# A minibinder on the surface of Cas2

Our starting design is a helical minibinder of 83 residues, modelled against the bacterial CRISPR-associated endoribonuclease Cas2.

The target sequence: MAQRLFHLACYDVAKPRRLKAALKLTRAYATGGQKSVHEIFLTAEERAALLADMALLLDPEEDRFLLLRLDPRSHVYTLGKAMQPADPDYFYVG

The starting design: SLEELKENLQIELEAIKAFSIETQAIALLALIRYYKREFKARGIEFPDYPESPKYDLEMAKKQRAVLNEAVEKLKEEIKKENQ

Folding the sequences together gives this model.
């Protein structure tokens, strides 16, 4: 069973409509943060869902999203201009 | 492990460079606070760091310098463990 781990979500979203959507999505999990950086505790399943939903709402040409898992083993997840899929073994088996 | 903590910090510092200066400054402060706690838990001294309501280029440079010092401190501690 995956435990909730500490992450930092950082984003630069170019359009107000998408920014509002990104804020709404991240607020569902956020415990702290300000402006474009939020502290979020996520299980692996919640992380995958957040990344999938964020990928649908962001513009890959204009927006950037970064999710840093800090504890206990750091991983970097990116969307948009610095796109980096979540762990390939979990998302792209085959 | 201290090696993982160091490698993670280096990766996180590089990943943040893609963002606007304001976002970088906010993220760097969050990293500083997190790594200060991690250092304290391990009995490792963490460098002094600035806090400011301004999230500009000058602040981001100072924050990055602090975290680079933290990386160097981790390298030192790793060498001690390997002895």

The binder lays its first two helices across the target's strands. In the loop between them, Phe19 nestles among target Cys10, Tyr11, Asp12, Arg64, Phe65 and Leu66. From a later loop, Tyr55 reaches target Gln34 and Lys35.

Nothing here is measured: structures and binding effects alike are computational predictions. We compare each design with the best so far, the parent sequence, and every mutation is in the binder.

## Alanine 18 to aspartate

As long as alanine 18 to aspartate is included, the binder is predicted to outbind the parent sequence. This loop residue keeps its backbone hydrogen bond to target Arg64 but stops packing against it, while binder Ile11 and Glu14 settle onto target Pro85. A negative charge may suit the nearby arginine, although no salt bridge appears. We carry Asp18 forward.

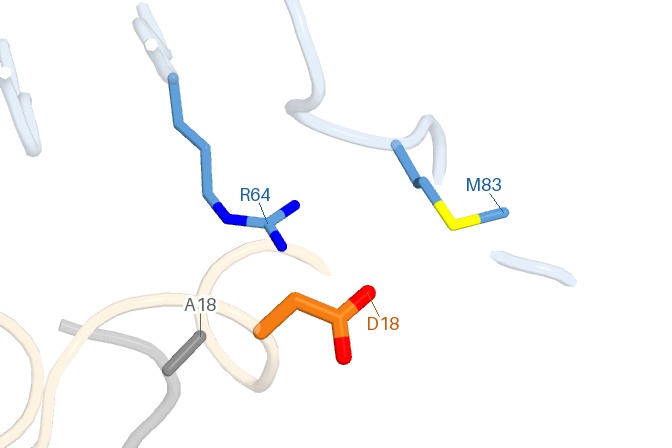
Alanine 18 to aspartate near target Arg64 and Met83, with the old side chain gray, the new one orange and target residues blue. These views use one predicted model apiece and draw its polar contacts as dashes; only those that persist from model to model count as bonds in the text.

## Phenylalanine 19 to glutamate

Computed for phenylalanine 19 to glutamate: far weaker binding to the target. The ring had filled the site around target Cys10, Tyr11 and Leu66, and now no reliable pose emerges. Burying a carboxylate there, beside target Asp12, is probably costly. Phe19 stays.

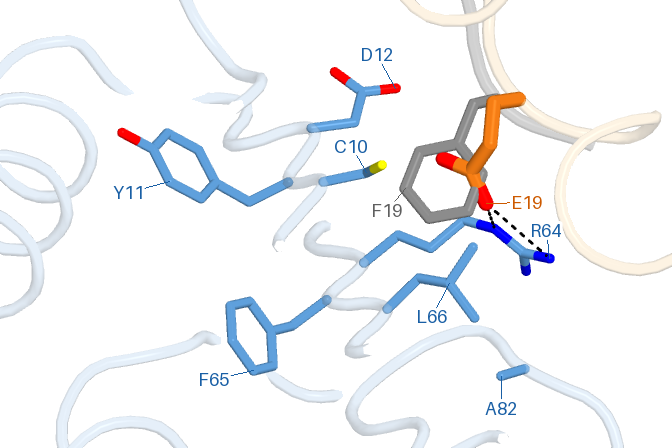
Phenylalanine 19 to glutamate among target Cys10, Tyr11, Asp12, Arg64 and Leu66.

## Glutamate 12 to glutamine

Were the binder to take on glutamate 12 to glutamine, we would expect essentially no change in binding. On the first helix, the amide still lies against target Leu68 and Leu70 and hydrogen-bonds to Ser74, so the charge seems dispensable. The parent sequence keeps Glu12.

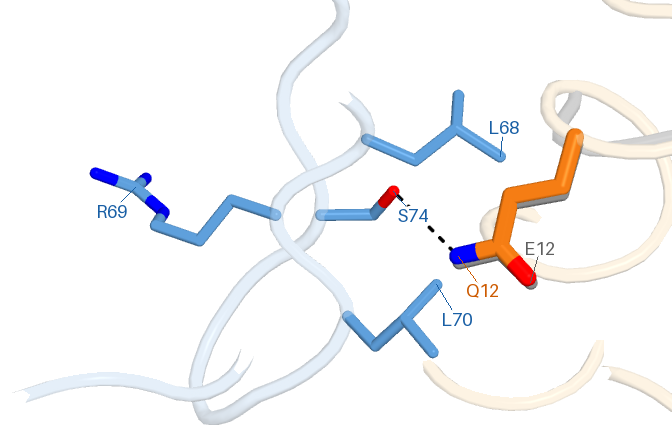
Glutamate 12 to glutamine beside target Leu68, Leu70 and Ser74.

## Asparagine 8 to glycine, lysine 61 to glutamate

Once these two mutations are introduced, the design becomes a tighter binder in the prediction. Position 8, on the first helix, gives up most of its contact with target Ser74, and position 61, on the third, has no lasting target contact either way. The contacts don't explain the gain. Both mutations join the parent sequence.

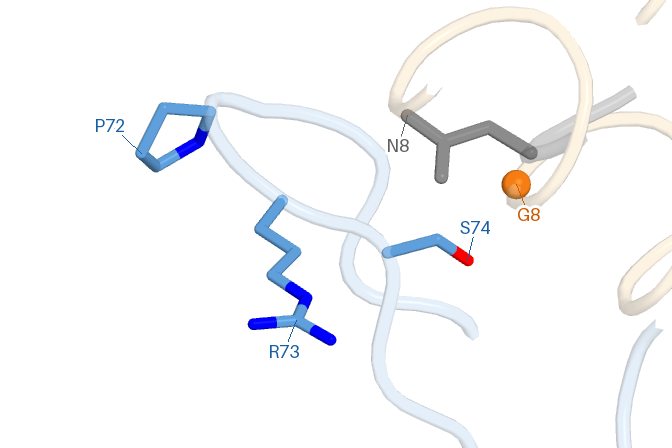
Asparagine 8 to glycine near target Pro72, Arg73 and Ser74.

## Isoleucine 11 to glutamate

As a variant of the parent sequence, isoleucine 11 to glutamate is predicted to bind about equally well. This first-helix position loses target Pro88 but keeps Pro85, perhaps because glutamate's methylene groups can still cover a proline ring. We stay with Ile11.

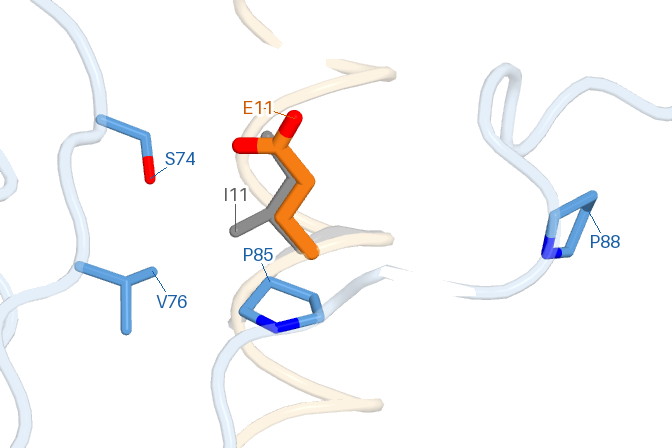
Isoleucine 11 to glutamate near target Val76, Pro85 and Pro88.

## Glycine 8 to asparagine, aspartate 18 to glycine, alanine 30 to arginine, tyrosine 55 to phenylalanine

With these four mutations included, the binder is expected to underperform the parent sequence badly. Asn8 regains target Ser74, and Gly18 keeps the backbone bond to target Arg64. On the second helix, Arg30 adds a salt bridge to target Glu39 and a hydrogen bond to Gln34. Phe55, lacking the hydroxyl, loses its own bond to target Gln34, along with its Lys35 contact. We cannot single out a cause, but a new salt bridge is no guarantee of improvement. All four are dropped.

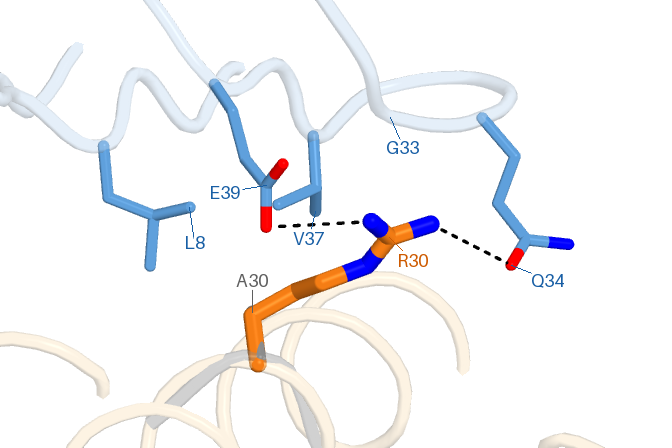
Alanine 30 to arginine near target Leu8, Gln34 and Glu39.

## Threonine 23 to valine

Computed for threonine 23 to valine: roughly unaltered binding. Early in the second helix, threonine hydrogen-bonds to target Asp12 and Ser36, whereas the similarly shaped valine only grazes them. Those bonds may barely repay the cost of taking the hydroxyl out of water. The parent sequence is unchanged.

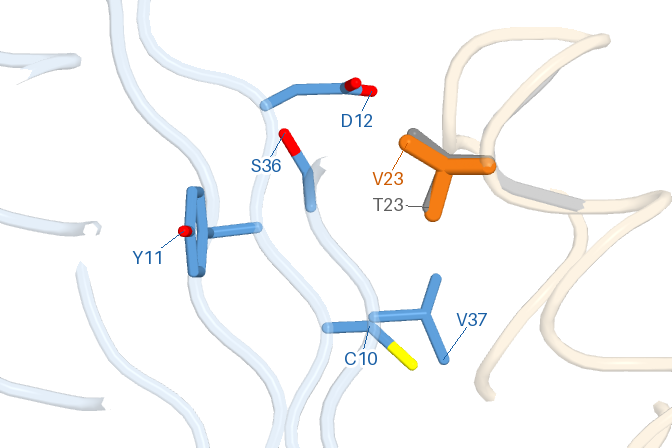
Threonine 23 to valine beside target Asp12, Ser36 and Val37.

## Glutamate 12 to leucine

Were the binder to take on glutamate 12 to leucine, the predicted result would be a large loss of binding. Leucine still rests on target Leu68 and Leu70 but cannot hydrogen-bond to Ser74. Since glutamine keeps that bond and is tolerated, a polar tip seems to be what matters. Glu12 stays.

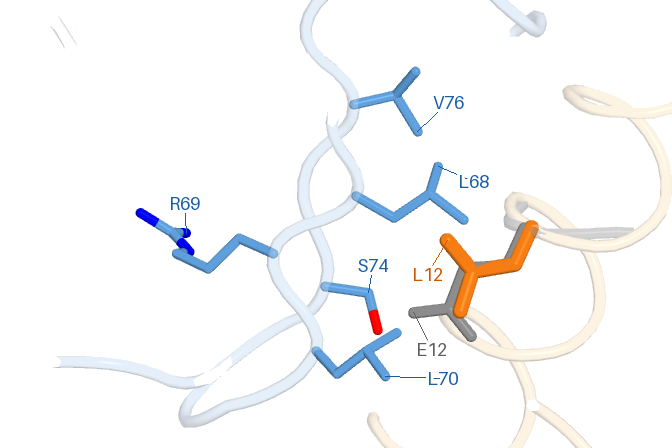
Glutamate 12 to leucine beside target Leu68, Leu70 and Ser74.

## Phenylalanine 19 to isoleucine

Once phenylalanine 19 to isoleucine is introduced, the modelled design becomes a weaker binder. Isoleucine reaches target Arg64 and Leu66 but loses Cys10, Tyr11, Asp12 and Ala82. Hydrophobicity alone appears insufficient without the ring's reach, and we keep phenylalanine.

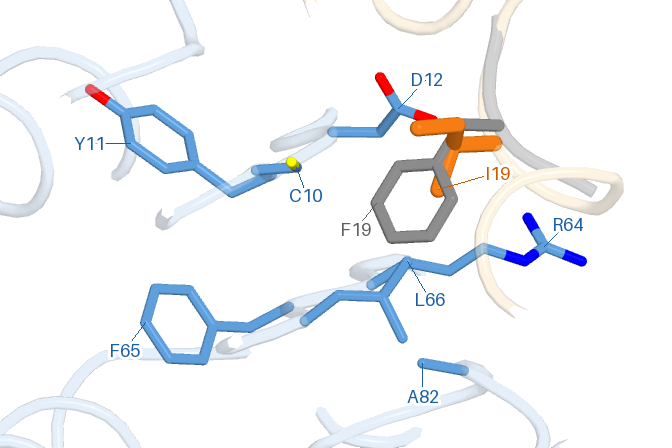
Phenylalanine 19 to isoleucine among target Cys10, Tyr11, Arg64, Leu66 and Ala82.

## Glutamate 3 to alanine, threonine 23 to valine, alanine 41 to lysine, glutamine 63 to tyrosine

This variant of the parent sequence is predicted to be a stronger binder. Val23 trades threonine's hydrogen bonds for packing against target Val37. Position 3, on the first helix, loses a glancing contact with target Tyr92, while Lys41 and Tyr63, on the second and third, have no persistent target contact. Valine alone made little difference, so the gain seems to need something from the others, though the contacts don't show what. All four are carried forward.

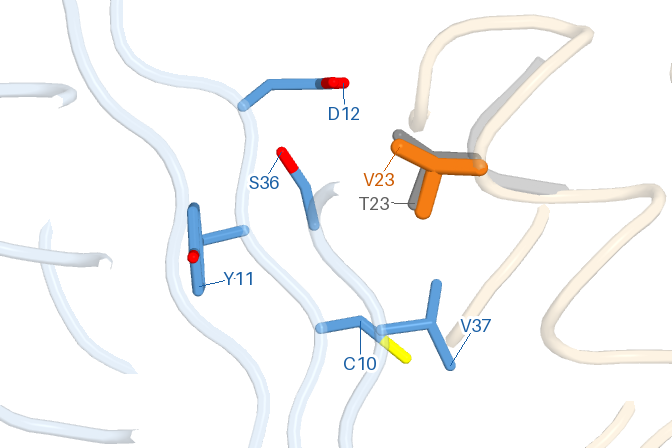
Threonine 23 to valine with target Cys10, Asp12, Ser36 and Val37.

## Leucine 31 to valine

With leucine 31 to valine included, the binder is expected to track the parent sequence closely. This shorter second-helix side chain loses target Leu70 and only brushes Leu8. New contacts may compensate, including binder Ala15 with target Val76 and binder Ile16 with target Leu68. We retain Leu31.

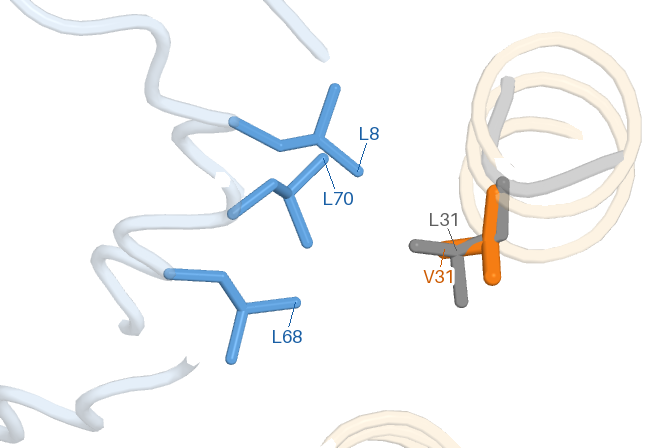
Leucine 31 to valine near target Leu8, Leu68 and Leu70.

## Isoleucine 11 to valine, glutamate 12 to glutamine, aspartate 18 to proline, valine 23 to threonine

Computed for these four mutations: much weaker binding. Gln12 keeps its bond to target Ser74, Pro18 keeps the backbone bond to target Arg64, and Thr23 restores those to target Asp12 and Ser36. Val11, however, leaves target Pro85 and Pro88, and binder Glu14 and Ala15 lose Pro85 too. The earlier single swaps at 12 and 23 were neutral, so suspicion falls on 11 and 18, without proof. None is kept.

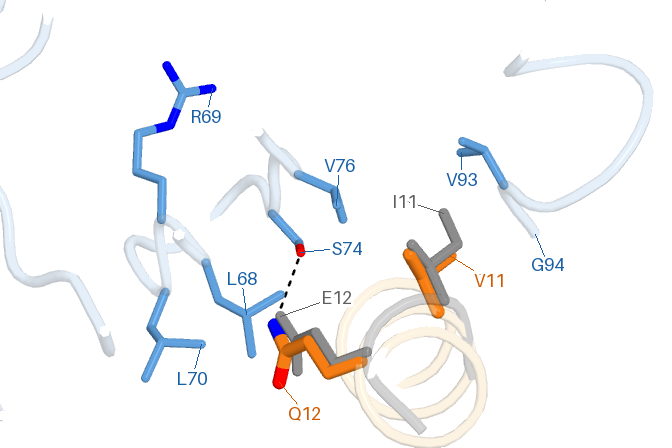
Glutamate 12 to glutamine and isoleucine 11 to valine near target Leu68, Leu70, Ser74 and Val76.

## Valine 23 to leucine, tyrosine 34 to leucine

Were the binder to take on this pair, we would expect a severe loss of binding. No dependable pose is found. Leucine may crowd the space valine occupies beside target Val37. Further along the second helix, it cannot reproduce Tyr34's ring against target Phe6 and Leu70, or its hydrogen bond to the Leu70 backbone. Either could be responsible, and both are discarded.

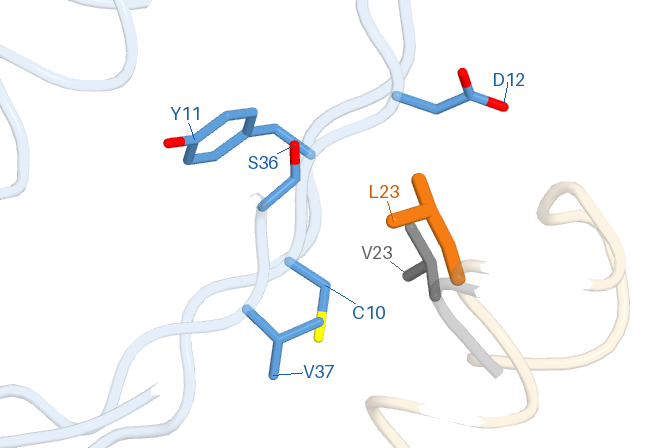
Valine 23 to leucine beside target Cys10, Asp12, Ser36 and Val37.

## Glutamate 22 to histidine, tyrosine 55 to serine

Once these mutations are introduced, the design becomes a weaker binder by prediction. On the second helix, His22 loses the salt bridge to target Lys35, and little Ser55 no longer holds target Gln34 or Lys35. Binder Tyr34 gains a hydrogen bond to target Asp71, but binder Glu38 comes near that same negative charge. The looser grip on the Lys35 loop plausibly explains the loss. The parent sequence stands.

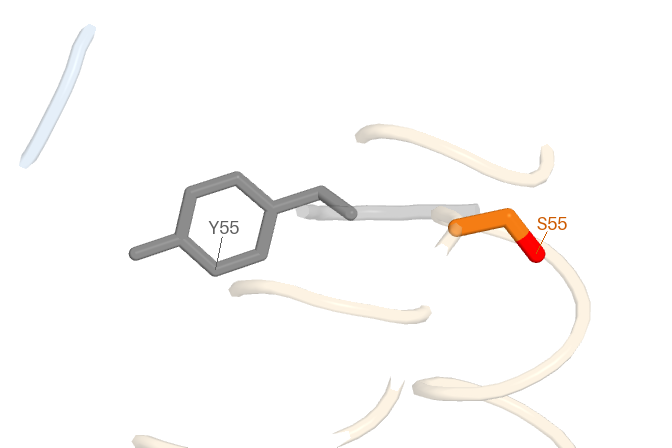
Tyrosine 55 to serine, with the old binder laid onto the new pose and no target residue close enough to draw.

## Glutamate 4 to phenylalanine, glutamate 22 to isoleucine, valine 23 to aspartate, alanine 27 to glycine

This variant is predicted to bind far more weakly than the parent sequence, and has no convincing pose. It removes the glutamates that pair with target Arg73 and Lys35. Positions 23 and 27 both rested on target Val37; now aspartate brings a negative charge near target Asp12, and glycine may loosen the second helix. With so many possible causes we blame none individually, and keep none.

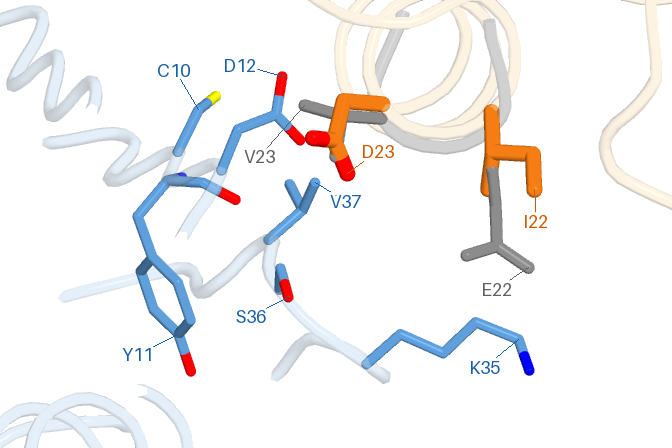
Valine 23 to aspartate and glutamate 22 to isoleucine, laid onto the earlier pose near target Asp12, Lys35 and Val37.

## Glutamate 4 to alanine, isoleucine 11 to leucine, phenylalanine 19 to tyrosine, alanine 30 to isoleucine

As long as these four are included, the binder is expected to underperform the parent sequence. Ala4, early in the first helix, gives up the salt bridge to target Arg73, and Leu11 moves from the target's prolines to Val76. Tyr19 loses target Cys10 and Ala82, perhaps because its hydroxyl fits poorly, while Ile30 adds contact with target Glu39. The effects can't be separated, and the set is dropped.

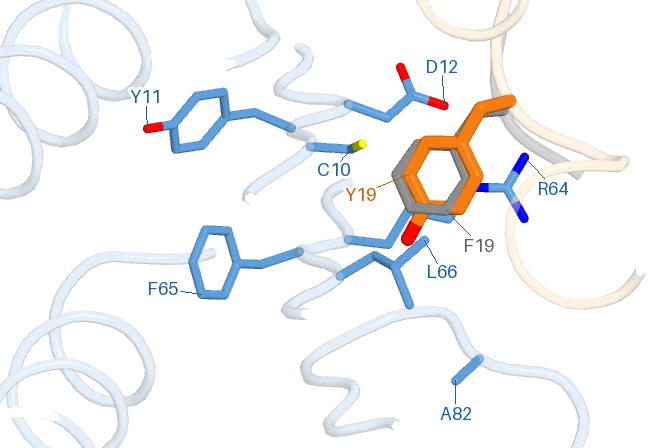
Phenylalanine 19 to tyrosine among target Cys10, Tyr11, Asp12, Leu66 and Ala82.

## Glutamate 4 to serine, alanine 15 to arginine, alanine 30 to leucine, tyrosine 55 to phenylalanine

Computed for this combination: far weaker binding. Ser4 cannot form the salt bridge to target Arg73, and Phe55 cannot hydrogen-bond to target Gln34. On the first helix, Arg15 keeps target Leu66 but exchanges Pro85 for Val76, while Leu30 adds target Val37. The pose shifts, possibly because bulky residues replace two alanines facing the target. We keep the parent sequence.

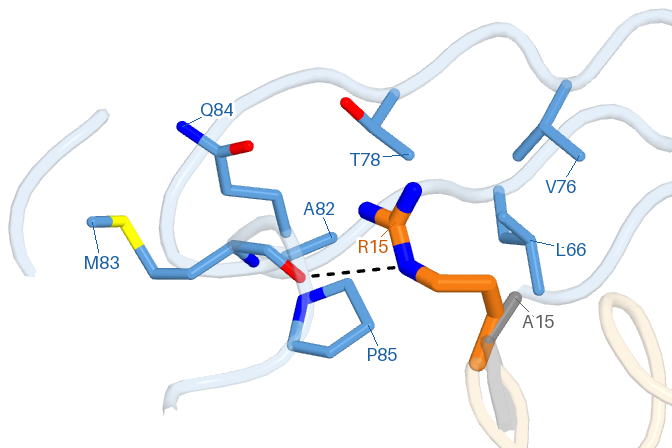
Alanine 15 to arginine near target Leu66, Val76 and Pro85.

## Phenylalanine 19 to proline, tyrosine 55 to arginine

Were the binder to take on these two mutations, the modelled result would be a large loss of binding. Pro19 merely skims the site the aromatic ring filled. Arg55 hydrogen-bonds to target Gln34 but loses tyrosine's packing on Gln34 and Lys35. The other results at 19 make proline a likely contributor. Neither is adopted.

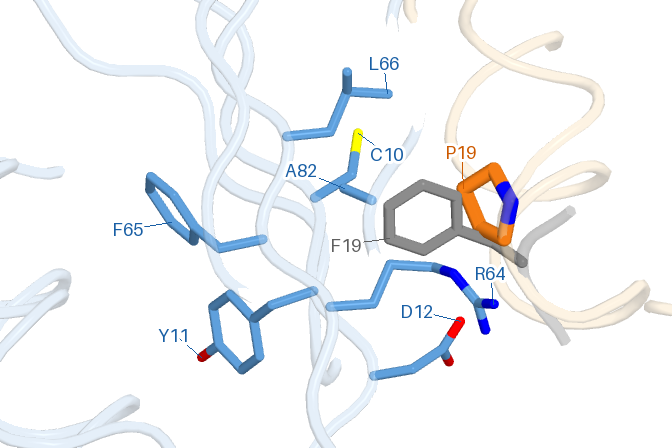
Phenylalanine 19 to proline among target Cys10, Asp12, Arg64 and Leu66.

## What Cas2 wants from a binder

The best design carries Ala3, Gly8, Asp18, Val23, Lys41, Glu61 and Tyr63. It has a confidently modelled interface and is predicted to bind far better than the start.

Its sequence: SLAELKEGLQIELEAIKDFSIEVQAIALLALIRYYKREFKKRGIEFPDYPESPKYDLEMAEKYRAVLNEAVEKLKEEIKKENQ

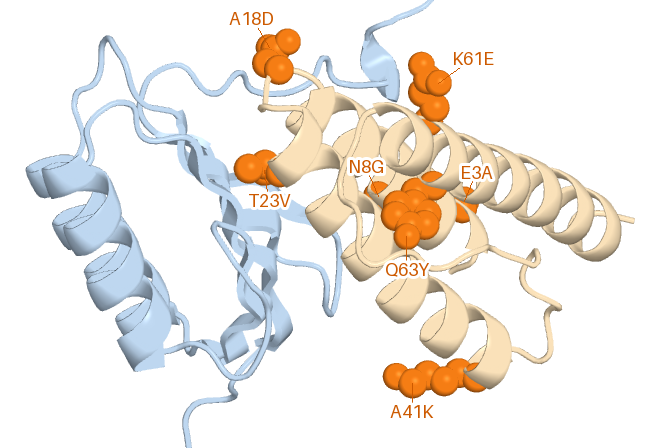
The final complex, with the target pale blue, the binder pale orange and side chains that differ from the start as orange spheres.

The predictions most clearly favor phenylalanine at binder position 19, and glutamate or glutamine at 12 to reach target Ser74. They prefer aspartate to alanine at 18, and accept threonine or valine at 23, isoleucine or glutamate at 11, and leucine or valine at 31. Binder Ser20 bonds to target Asp12 but was never varied.

Less certainly, because the evidence comes from combined mutations, they favor tyrosines at binder positions 34 and 55 for both packing and hydrogen bonding, glutamates at 4 and 22 opposite target Arg73 and Lys35, and small alanines at 15, 27 and 30.

They argue against a charged or smaller residue at 19, a purely hydrophobic one at 12 and, tentatively, extra bulk or negative charge at 23 or pulling the first helix off target Pro85.